# Reading a minibinder interface on Wenxma_14

A loop phenylalanine, with three binder side chains gathered around it, is the landmark of this site. It belongs to the target, an alphaproteobacterial protein from the whole genome shotgun sequence Wenxma_14, and the binder is a 94-residue helical miniprotein. Every structure and binding verdict here comes from computation, not from experiment.

Target sequence: MNQLNLMIRRALDDGLRPHGLNGLQYTILTLVRDRGQMSSAELSRRFFVTPQTMNESVTALERRGLIVRRESEANRRILLAEVTDEARALLRECDGIADAAERAVFGDMDRAETERLNDLLRARIARLRDG

Starting binder: SMEDEIIKRFKAFFPEYADLMSDDDLEKMADKVLEGVESDDDSDLKAFEAFEVAVKAIDDASGDDGDNAQEYSSIAFFLKFLKRFLKRFKKAKQ

That landmark, target Phe48, meets binder Val55, Lys56 and Tyr72, while binder helices 1 and 5 cover a mix of hydrophobic and charged residues on the target's helices. Each round is compared with the template, meaning the best design so far, and substitutions always refer to the binder.

## Helix 1

Round 1 makes F13W, where binder Phe13 rests against target Leu4, Ile8 and Val105. The substitution is predicted to be neutral, and the template stays. Tryptophan keeps those partners and adds target Asn5, but binder Tyr72 and Phe81 lose touch with target Phe48 and Phe106, respectively. The larger ring seems to fit without offering a net gain.

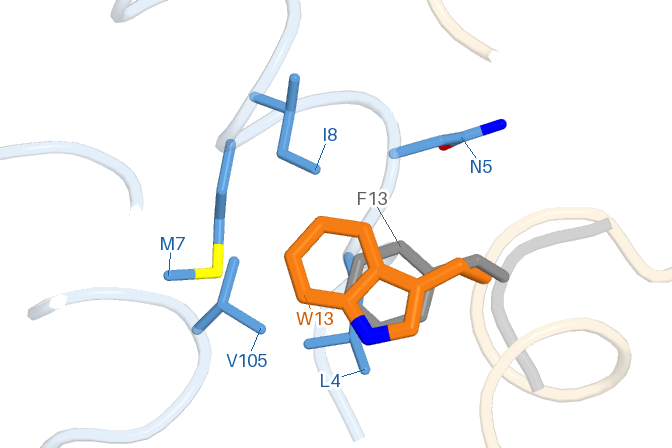
F13W, with the old side chain in gray, the new one in orange, and target Leu4, Asn5, Ile8 and Val105 in blue. Each close-up shows one of several predicted models, with close polar atoms joined by dashes; a bond that most other predictions lack is treated as absent in the text.

In round 2, E5L replaces a glutamate that forms a salt bridge with target Arg116, touches Leu117 and sits near the like-charged Glu113. Predicted binding is about the same, so Glu5 remains. Leucine lies against target Glu113 and Leu117. Removing an attraction and a repulsion together may roughly cancel out.

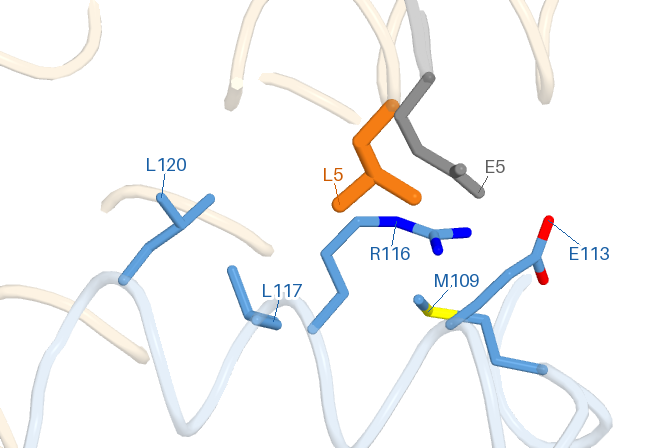
E5L beside target Glu113, Arg116 and Leu117.

Round 3 tries R9E at binder Arg9, which pairs with target Glu113. The modelled interaction gets far weaker, and the substitution is dropped. The binder can no longer be placed reliably, so there are no new contacts to read. A plausible cause is that an acid now faces an acid.

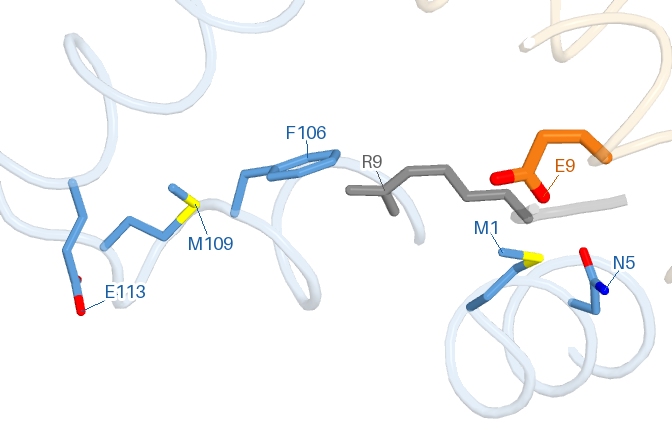
R9E with target Phe106, Met109 and Glu113.

## Helix 5 and the loop before it

Round 4 combines F81N+F85L. Binder Phe81 contacts target Leu12, Ala98, Ala101 and Phe106, while binder Phe85 contacts target Glu102, Phe106 and Met109. The pair is predicted to be neutral and is not kept. Asn81 retains only target Ala101, and Leu85 retains Glu102 and Phe106. New contacts elsewhere, including a salt bridge from binder Asp44 to target Arg33, may offset the lost packing.

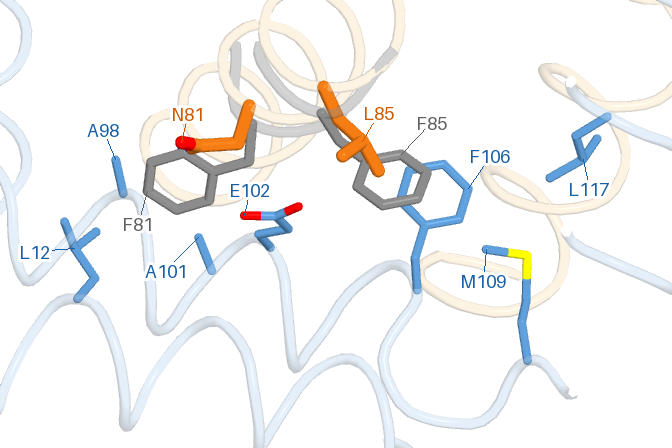
F81N+F85L among target Leu12, Ala98, Ala101, Glu102, Phe106 and Met109.

F89K, in round 5, changes a ring lying against target Thr114, Leu117, Asn118 and Leu121. It is predicted to diminish binding, and the template stands. Lysine finds no lasting partner, and binder Met2 also comes away from target Leu117, Leu120 and Leu121. This leucine-rich patch probably offers little to pay for stripping water from a charge.

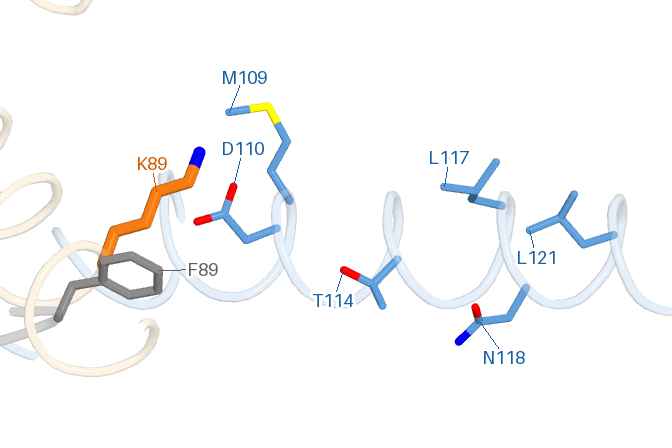
F89K near target Thr114, Leu117, Asn118 and Leu121.

Round 6 brings S1A+R88Y. Binder Ser1, at the chain's tip, only grazes target Leu120, and binder Arg88 forms salt bridges with target Asp99 and Glu102. Predicted binding is much weaker, so neither substitution carries forward. No dependable complex emerges. Loss of the salt bridges is the likelier explanation, although the two changes are not tested apart.

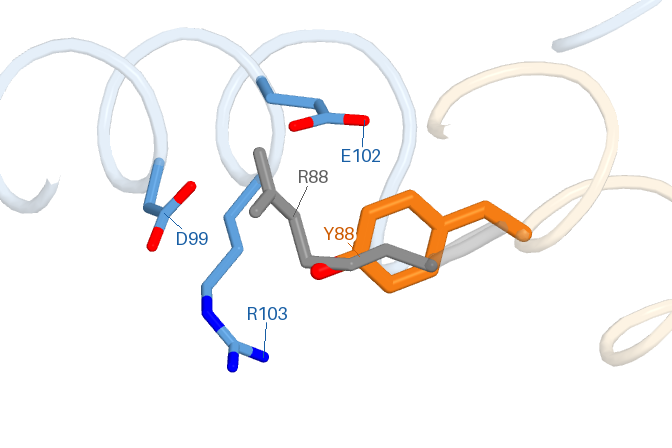
R88Y with target Asp99, Glu102 and Arg103.

Round 7 moves to the loop with D67L. Binder Asp67 nestles against target Val49, Thr50 and Thr53, hydrogen bonding to Thr53 and to the backbone of Thr50. The modelled interaction gets weaker, and Asp67 stays. Leucine makes no persistent contact, though binder Tyr72 gains a hydrogen bond to the backbone of target Phe48. Leucine resembles aspartate in shape but has no side-chain oxygens to accept hydrogen bonds, which likely explains the loss.

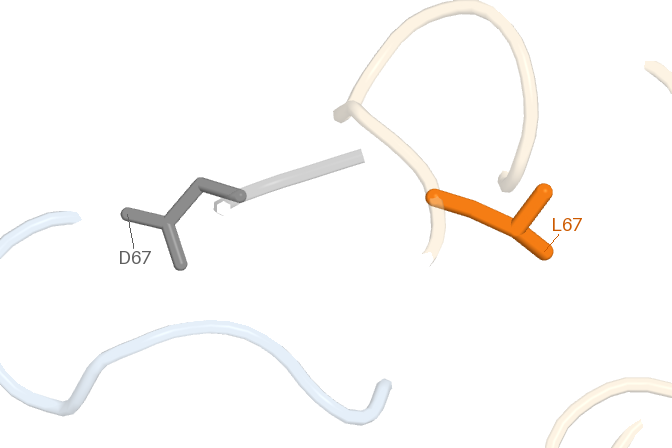
D67L, with the old binder laid onto the new pose and no target residue close enough to draw.

In round 8, F89W enlarges the ring that meets target Thr114, Leu117, Asn118 and Leu121. Predicted binding is essentially unchanged, and so the template keeps Phe89. Tryptophan touches the same residues, suggesting that extra bulk is tolerated here but adds little.

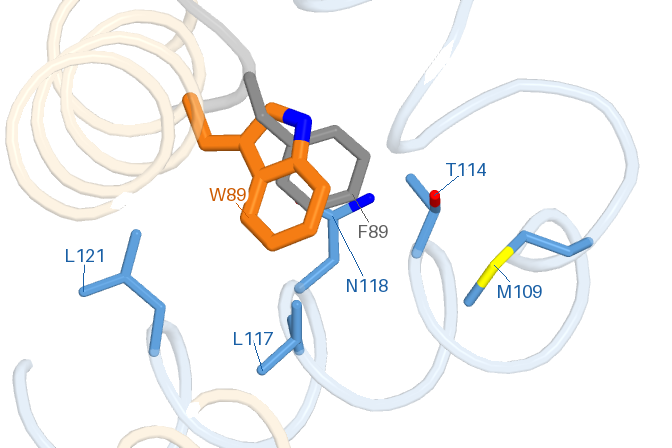
F89W against target Thr114, Leu117, Asn118 and Leu121.

Round 9 tests F89L, exchanging the ring on that same patch for an aliphatic side chain. This is predicted to boost binding, and the variant becomes the template. Leu89 contacts target Thr114, Leu117 and Asn118 but not Leu121, so the contacts alone do not explain the gain. Taken with lysine and tryptophan, the result suggests a hydrophobic position where leucine may settle more easily than a ring.

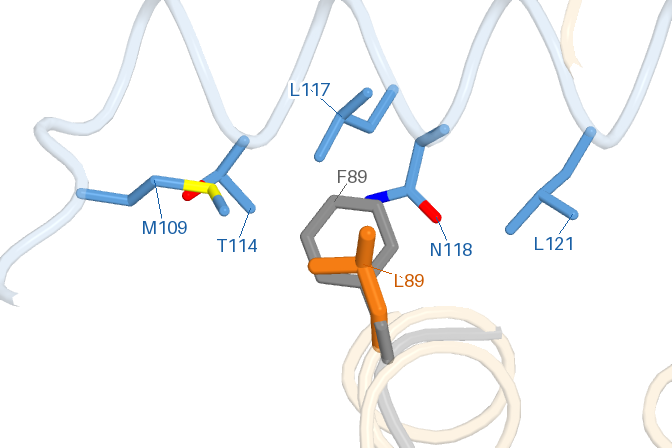
F89L against target Thr114, Leu117, Asn118 and Leu121.

## Helix 5 and its flanking contacts

Round 10 pairs L34V+K80G. Binder Leu34, in helix 3, leans on target Arg124, and binder Lys80, in helix 5, hydrogen bonds to target Thr30. The combination is predicted to be deleterious and is set aside. Valine still reaches Arg124, glycine has no stable partner, and binder Glu3 loses a salt bridge to target Arg127. Both replacements are poorer helix formers, so either could add to the cost of the missing hydrogen bond.

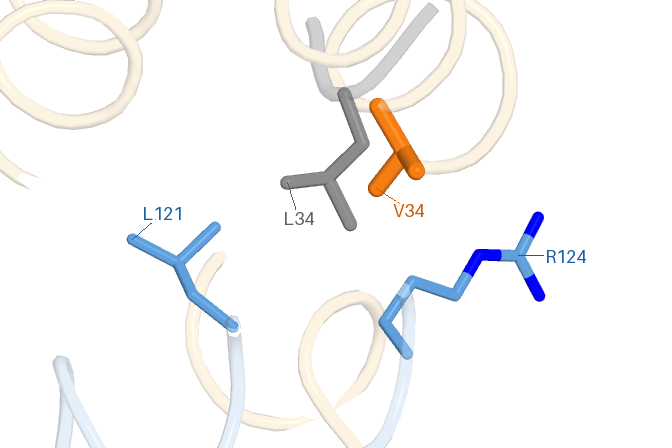
L34V near target Leu121 and Arg124.

With R84D, round 11 reverses the charge of a binder arginine that sits close to target Arg33. Predicted binding is far weaker, and Arg84 is retained. The variant has no trustworthy docking arrangement. Relieving a repulsion would be expected to help, so that contact does not account for the result. Nearby target acids such as Asp95 and Glu102 may repel the aspartate.

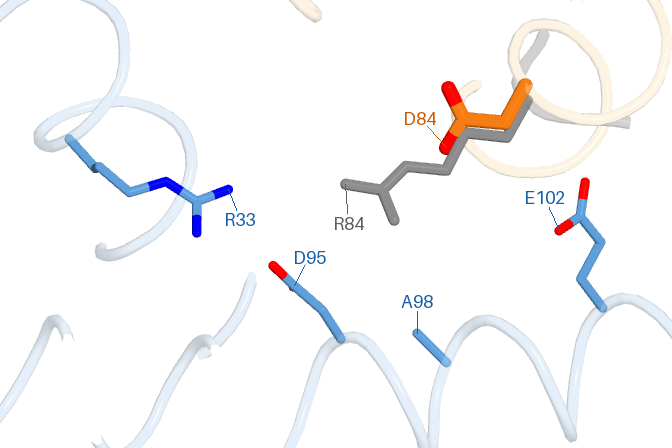
R84D with target Arg33, Asp95, Ala98 and Glu102.

Round 12 applies R9I+D67I. In this template, binder Arg9 lightly brushes target Phe106 and Met109, while binder Asp67 hydrogen bonds to target Thr50 and Thr53. The modelled interaction gets much weaker, and the pair is discarded. The binder's placement becomes uncertain. Each position has already fared poorly with a single substitution, so losing either polar side chain could contribute.

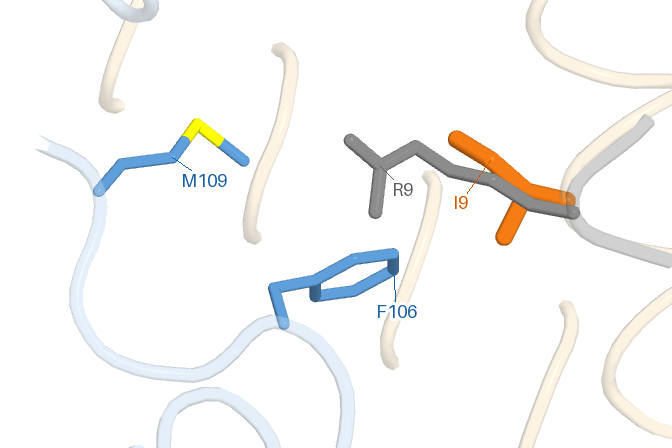
R9I near target Phe106 and Met109, with the variant laid onto the earlier design's pose.

E49L+F85K follows in round 13. Binder Glu49, in helix 4, has no regular target partner, whereas binder Phe85 covers target Glu102, Phe106 and Met109. These substitutions are predicted to diminish binding sharply and are not adopted. No convincing bound structure results. Since leucine at position 85 is tolerated in round 4, the trouble may be a charge on a greasy surface, though an effect of E49L cannot be excluded.

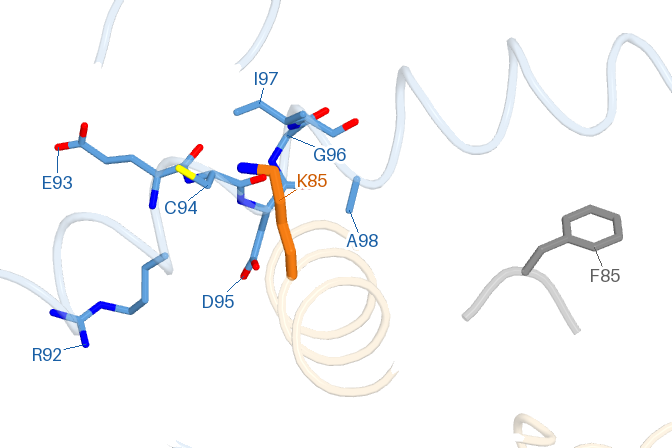
F85K with the target stretch from Arg92 to Ala98, the variant laid onto the earlier design's pose.

Round 14 makes M2R+D67A. Binder Met2 lies across target Leu117, Leu120 and Leu121, and binder Asp67 holds target Thr50 and Thr53. Predicted binding is much weaker, leaving the template as it is. Neither new residue keeps a consistent contact, and binder Glu3 and Glu38 lose salt bridges to target Arg127 and Arg124, respectively. Arginine probably suits the leucines poorly and alanine cannot supply the hydrogen bonds, but their shares of the loss are unknown.

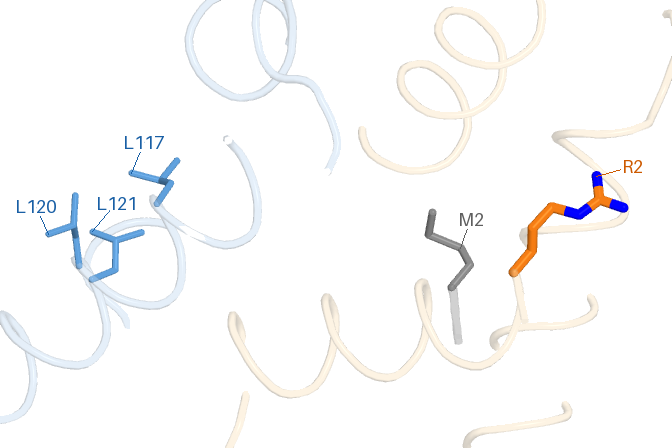
M2R beside target Leu117, Leu120 and Leu121.

## The faces of helices 4 and 5

Round 15 introduces F81I, where binder Phe81 now touches target Ala98 and Ala101. The modelled interaction gets far stronger, and F81I joins F89L in the template. Isoleucine keeps both alanines and adds target Val105 and Phe106. Elsewhere, binder Phe77 reaches target Ile97, and binder Phe13 gains a backbone hydrogen bond to target Asn5. A compact hydrophobic side chain may let the helix seat better, while providing packing that the asparagine of round 4 lacks.

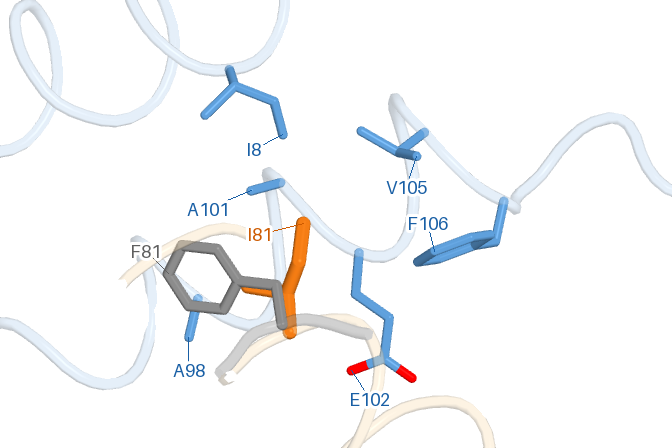
F81I among target Ala98, Ala101, Val105 and Phe106.

In round 16, D59R+S74Y alters a helix 4 aspartate that touches target Phe48 and a helix 5 serine that just skims target Ile8 and Arg9. The pair is predicted to be beneficial, and both substitutions are kept. Arg59 stays on target Phe48, while Tyr74 lies against target Arg9, Leu12 and Asp13 and hydrogen bonds to Asp13. Binder Phe14 and Phe51 give up contacts with target Asn5 and Phe47. Tyrosine may fill unused space, and arginine may interact favorably with the aromatic ring, but neither can be credited alone.

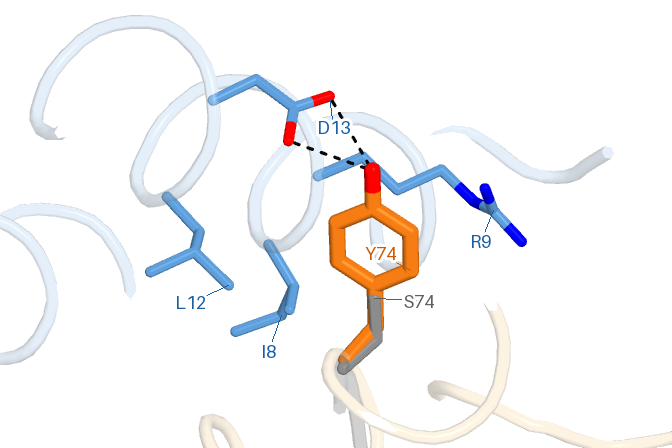
S74Y with target Ile8, Arg9, Leu12 and Asp13.

## The whole interface

The best design carries D59R+S74Y+F81I+F89L, and its predicted binding is far stronger than that of the start.

Final binder: SMEDEIIKRFKAFFPEYADLMSDDDLEKMADKVLEGVESDDDSDLKAFEAFEVAVKAIRDASGDDGDNAQEYSYIAFFLKILKRFLKRLKKAKQ

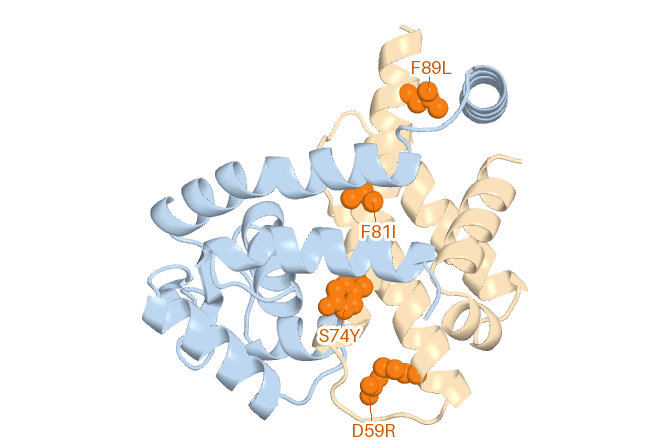
The final complex, with the target in pale blue, the binder in pale orange, and the side chains that differ from the start as orange spheres.

The predictions favor a hydrophobic face on binder helix 5, where fit seems to matter more than size. That means isoleucine at 81 against target Ala98, Ala101, Val105 and Phe106, a nonpolar residue at 85, and leucine at 89, with binder Met2 sharing the target's leucine patch. Tyrosine at 74 and arginine at 59 are favored as a pair.

Around that face, the models prefer specific polar partners: binder Asp67 for target Thr50 and Thr53, binder Arg9 for target Glu113, and binder Arg84 and Arg88 for the acidic patch at target Asp99 and Glu102. They argue against acids at binder positions 9 and 84, lysine at 89, and nonpolar replacements at 67. Positive charges at 2 or 85, glycine at 80 and tyrosine at 88 also look worth avoiding, though that evidence comes only from paired substitutions.